A binder for this site on the molybdenum cofactor biosynthesis protein F N-terminal domain-containing protein from Eurotiomycetes must reconcile two kinds of chemistry. The target's strands present aromatic and aliphatic side chains, while the surrounding loops mix prolines with polar and charged groups that are costly to bury without a partner. All structures here are generated by a model, and the effects on binding are computed from them rather than measured.

The target sequence is: MSFNPSLDVPVLDHPPDKVGGPESTGLVGYTFFYTYPTGLSYKISFDEKTAYFTLPPGALAVDGRSFLGVPYRCRELRPDLFLAHWMVPGRQGHVALVFDLANNRVDCAALMPGLFEPFGRTSLSKIWRNGENAIQITEGQK

The starting design, a 78-residue minibinder, is: MSEEEKKRLKKVVEKEKEKAKEDIEKDPYLTEESKKFYKKLADNLAEHMIYLIENDPEFEITEKKIKLYQENVYLLFL

The variant N44A+L78I is predicted to be neutral against the starting design, which remains the running best. At the binder's C terminus, isoleucine keeps leucine's backbone hydrogen bonds to target Y34 and Y36 and adds packing against target C108 and M112. In helix 2, A44 loses a hydrogen bond to the backbone of target D8 and meets target L7. The pose also shifts, making local effects hard to separate.

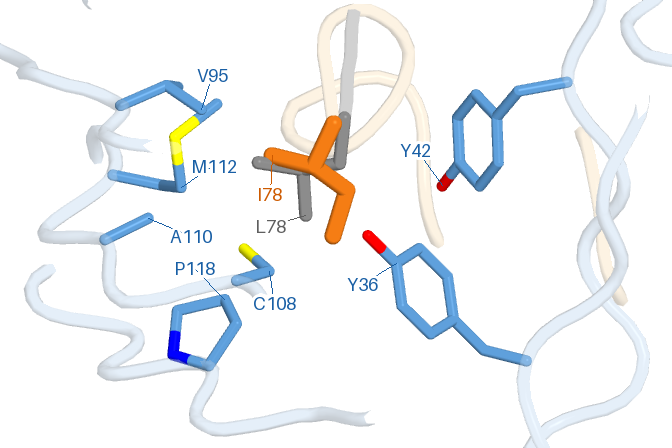
L78I is shown with the old side chain gray, the new one orange, and target residues, including Y36, C108 and M112, blue. In every panel, a dashed line is a polar contact in that particular model; only those that persist from model to model count as bonds in the text.

D56Y+L76W brings a large predicted loss. Both positions lie in binder loops, where D56 only grazes target P57 and A61, and L76 rests against target F67. Tryptophan may be too bulky here, but the variant cannot be placed reliably, so the cause stays open.

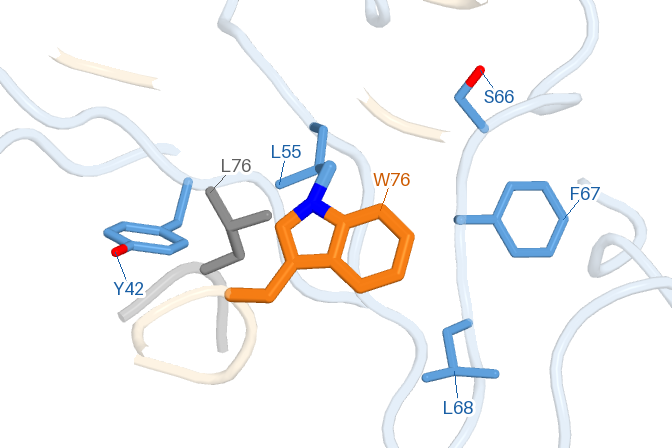
L76W is shown with target Y42, F67 and L68.

With F59Y+Y69D, computed binding goes down sharply. The binder's loop residue F59 is peripheral, whereas Y69 in helix 3 lies against target L40 and L55 and hydrogen-bonds to the backbone of target S41. No dependable pose emerges. A short, charged carboxylate plausibly suits these leucines poorly, although the edits are not separated.

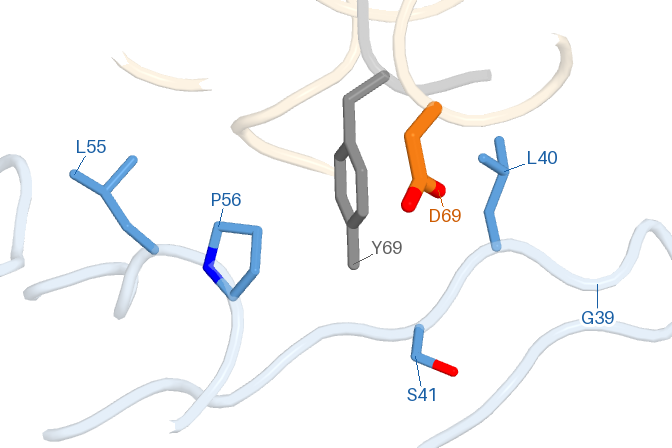
Y69D is shown with target L40, S41 and L55.

Y51R+K65M leaves the modelled interaction about as strong as before and is not retained. In helix 2, R51 replaces a glancing contact with target R65 by a salt bridge to target D63, while M65 in helix 3 loses lysine's faint contact with target G39. The salt bridge from binder K40 to target D8 disappears, perhaps offsetting the new one.

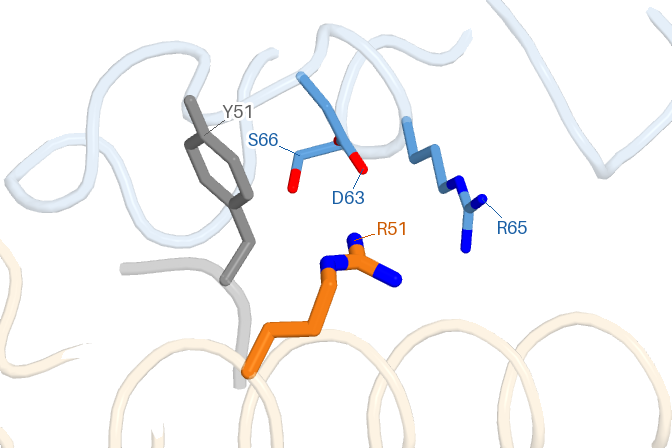
Y51R is shown with target D63, R65 and S66.

K65I+F77A is predicted to be strongly deleterious, and its binding mode is uncertain. Binder K65 hardly engages the target, but F77, in the C-terminal tail, sits among target F53, L68, V88, P89, V95 and M112. A methyl group would leave this hydrophobic pocket largely empty, a likely but unisolated cause.

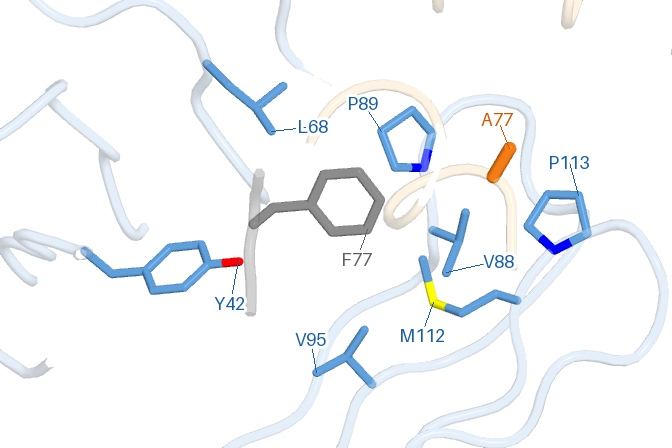
F77A, laid onto the earlier design's pose, is shown with target L68, V88, P89 and M112.

The modelled interaction gets weaker with L45Y+L52M. Both original leucines project from helix 2 onto target L55. The replacements may fit that shared surface less well, but without a trustworthy pose the contacts cannot say.

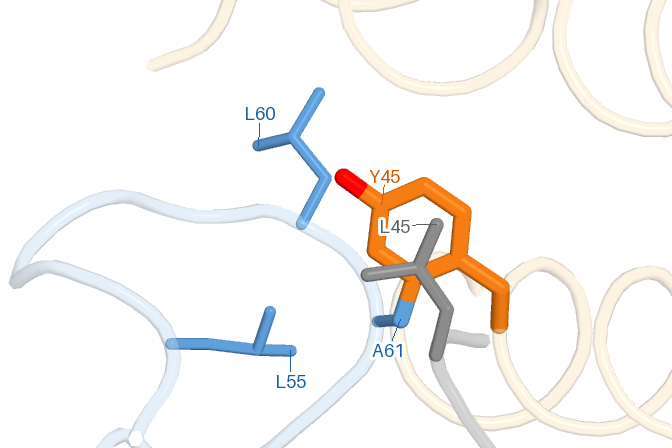
L45Y is shown with target L55, L60 and A61.

Computed binding is essentially unchanged by L52F+F77L, so the starting design stays. Binder F52 keeps the contact with target L55. Binder L77 reaches fewer residues than phenylalanine but retains target F53, L68 and P89 and its backbone hydrogen bond to target W86. This suggests that the pocket accepts a sizeable hydrophobic group without requiring a ring.

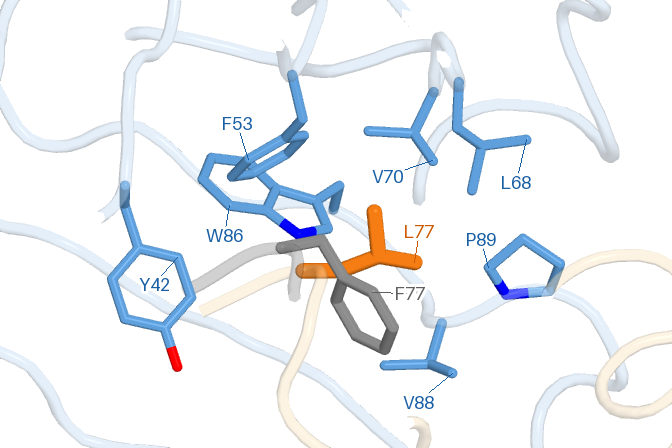
F77L is shown with target F53, L68, W86 and P89.

Y29Q+Y74K gives a predicted gain and becomes the running best. In the loop before helix 2, Q29 preserves the backbone hydrogen bond to target Q92 and extends its packing from target G114 to L115. In the tail, Y74 merely brushed target M112, whereas K74 lies against target P113, perhaps using its flexible methylene chain. Either edit could be responsible.

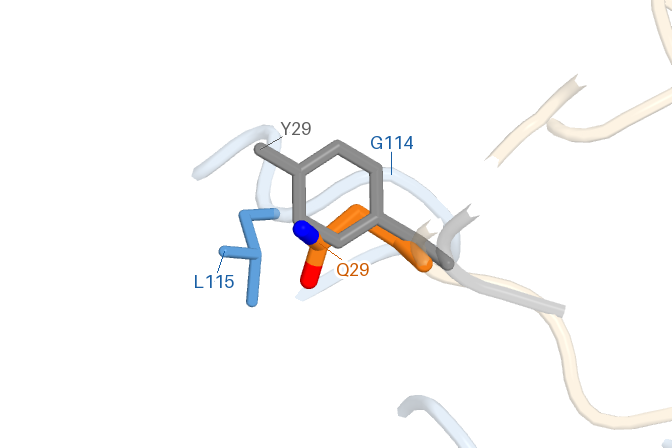
Y29Q is shown with target G114 and L115.

On this background, F37M+N72L causes a large predicted loss. Before the edits, F37 in helix 2 covers target V9, L12 and P89, and N72, just after helix 3, touches target L40. The variant has no reliable placement. Losing either a flat ring or a polar loop residue could matter.

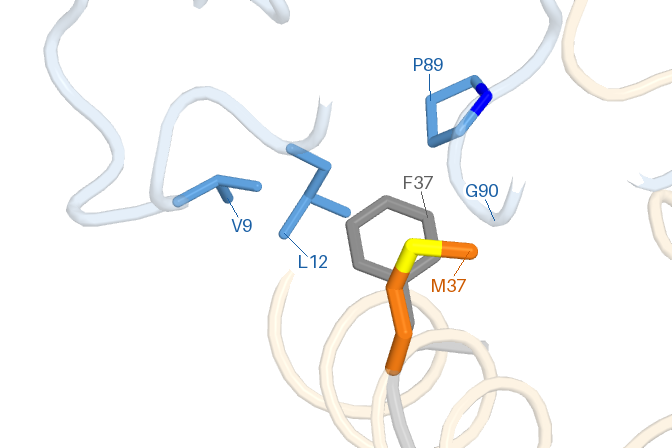
F37M, laid onto the earlier design's pose, is shown with target V9, L12 and P89.

T31S+Y69A is predicted to be deleterious. The binder's loop residue S31 loses threonine's backbone hydrogen bond and most of its contact with target Q92, and binder Q29 also releases that glutamine. Binder A69 keeps target P56 but gives up target L40, P57 and the bond to S41. Two separate patches thus erode together, and both may contribute.

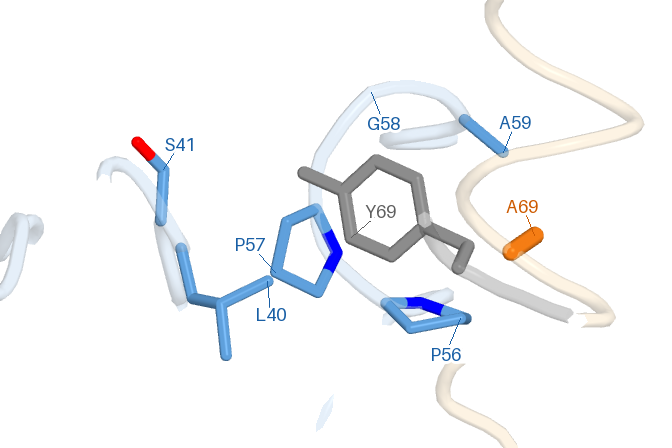
Y69A is shown with target L40, S41, P56 and P57.

Computed binding goes down with N72R+L78A. Binder R72 still touches target L40. Binder A78 forms backbone hydrogen bonds to target Y34 and Y36, but no longer packs against target Y36, Y42, V95, C108 or P118, leaving only M112. An underfilled pocket is a reasonable inference, though a cost from arginine is not excluded.

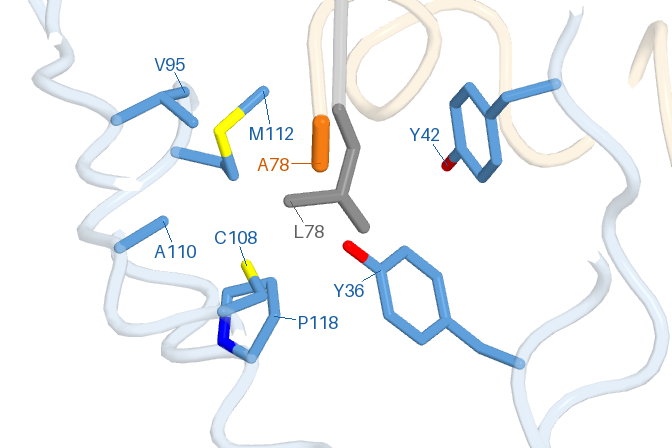
L78A is shown with target Y36, Y42, V95 and M112.

L41W+H48L makes the modelled interaction much weaker. Both edits lie in helix 2, where position 41 switches from target L68 to P89. Binder L48 loses histidine's hydrogen bond to the backbone of target L55 and trades target P56, R65 and S66 for F3, T54 and F67. The missing polar contact, the added bulk, or both may be responsible.

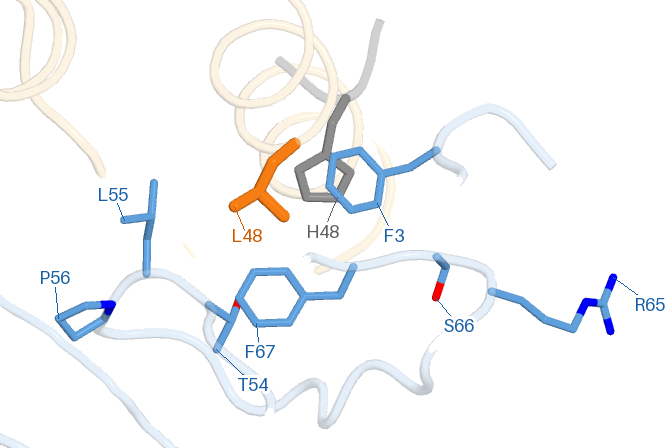
H48L is shown with target F3, L55, R65 and F67.

Q29Y+H48E is predicted to be beneficial and becomes the running best, with Y74K still in place. Restoring the binder's tyrosine leaves the partners of position 29 unchanged. Binder E48 gives up the bond to target L55 but keeps histidine's packing, adding a salt bridge to target R65 and a hydrogen bond to target S66. Charge complementarity would fit both this result and the leucine variant, although H48E is not tested alone.

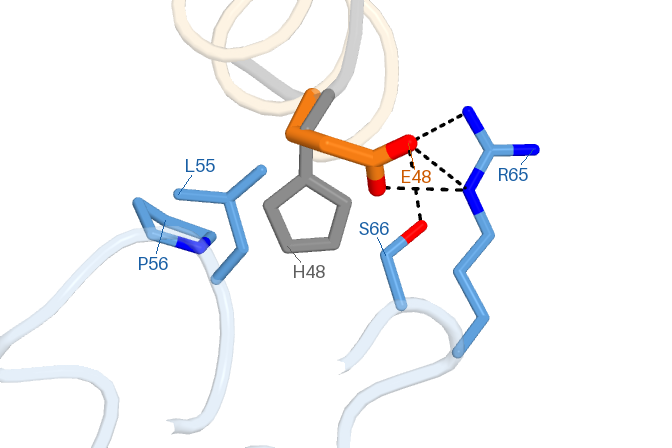
H48E is shown with target L55, P56, R65 and S66.

F37W+L78Q yields no clear predicted change and is set aside. Binder W37 adds target P10 to the existing contacts with V9 and P89. Binder Q78 keeps the backbone hydrogen bonds and much of leucine's packing, losing target V95 and M112. Taken with isoleucine and alanine, this suggests that size matters more at position 78 than strict hydrophobicity.

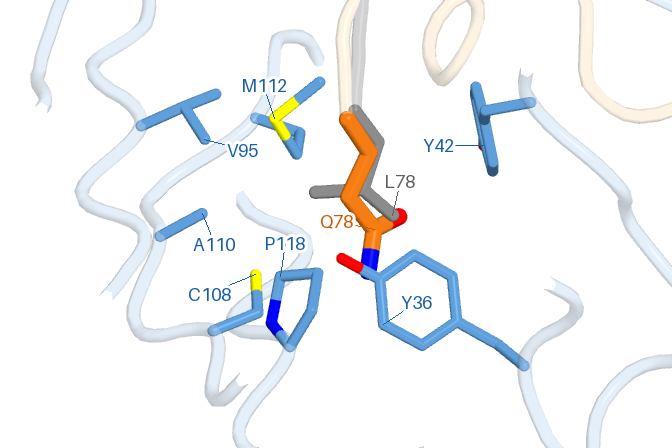
L78Q is shown with target Y36, Y42, C108 and P118.

Y29F+F37W is predicted to be neutral, leaving the running best unchanged. Binder F29 exchanges target L115 for P113 while keeping the bond to target Q92, which uses the binder's backbone and needs no hydroxyl. Binder W37 trades target V9 for P10 and L12 and stays on P89.

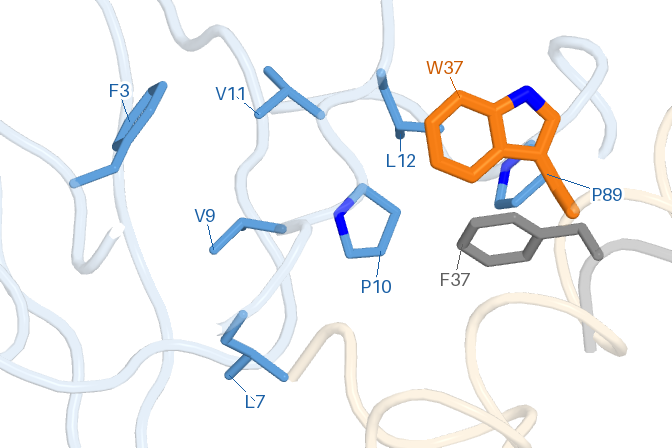
F37W is shown with target V9, P10, L12 and P89.

With F37W+Y69H the modelled interaction gets stronger, and both edits are kept. Binder W37 again adds target P10. Binder H69 preserves tyrosine's hydrogen bond to the backbone of target S41 and its contacts with target L40 and P57, and now also packs against target S41, Y42 and G58. Elsewhere, binder K65 gains a hydrogen bond to target S41, and binder K74 reaches target F116. The smaller polar ring may nest better here, but although F37W appears in two neutral variants, neither edit is isolated.

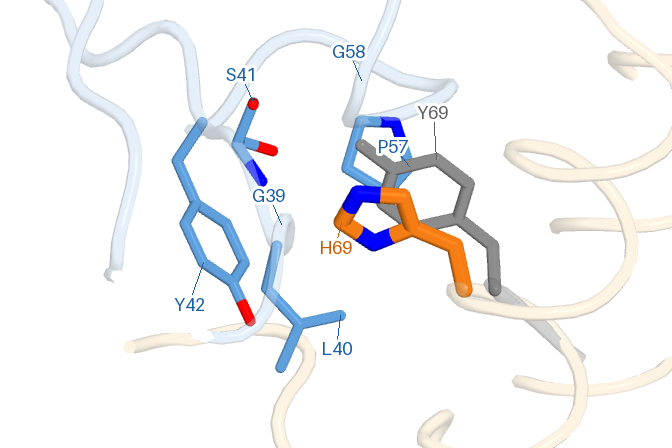
Y69H is shown with target L40, S41, Y42, P57 and G58.

This variant is the best overall, with a large predicted gain over the start, from which it differs by F37W+H48E+Y69H+Y74K.

Its sequence is: MSEEEKKRLKKVVEKEKEKAKEDIEKDPYLTEESKKWYKKLADNLAEEMIYLIENDPEFEITEKKIKLHQENVKLLFL

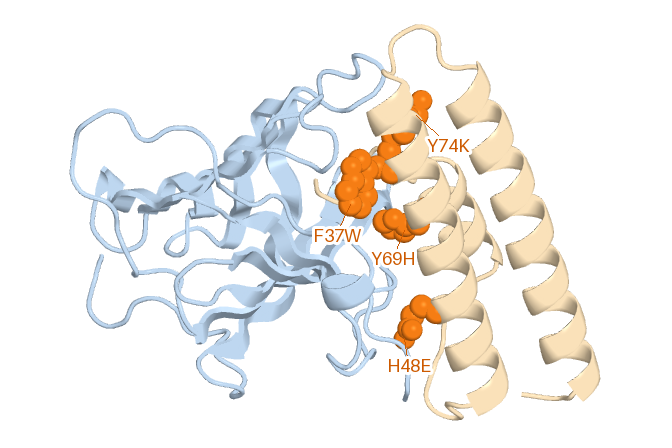
The final complex is shown with the target pale blue, the binder pale orange, and the side chains that differ from the start as orange spheres.

The predictions favor a binder whose tail fills the target's hydrophobic pockets while its backbone bonds to target Y34, Y36, Y42 and W86. Binder position 77 accepts phenylalanine or leucine, and position 78 leucine, isoleucine or glutamine. Around this anchor, the favored designs carry an aromatic residue at 37 against target P89, glutamate at 48 beside target R65, a hydrogen-bonding ring at 69 beside target S41, and lysine at 74 against target P113. Binder positions 29 and 31 hold target Q92 through their backbone, with some freedom of side chain at 29.

Because the edits come in pairs, the warnings are provisional. The predictions disfavor variants with alanine at binder position 69, 77 or 78, aspartate at 69, methionine at 37 or leucine at 48, as well as those that replace binder T31 or N72 or put large aromatics in place of binder L41, L45 or L76.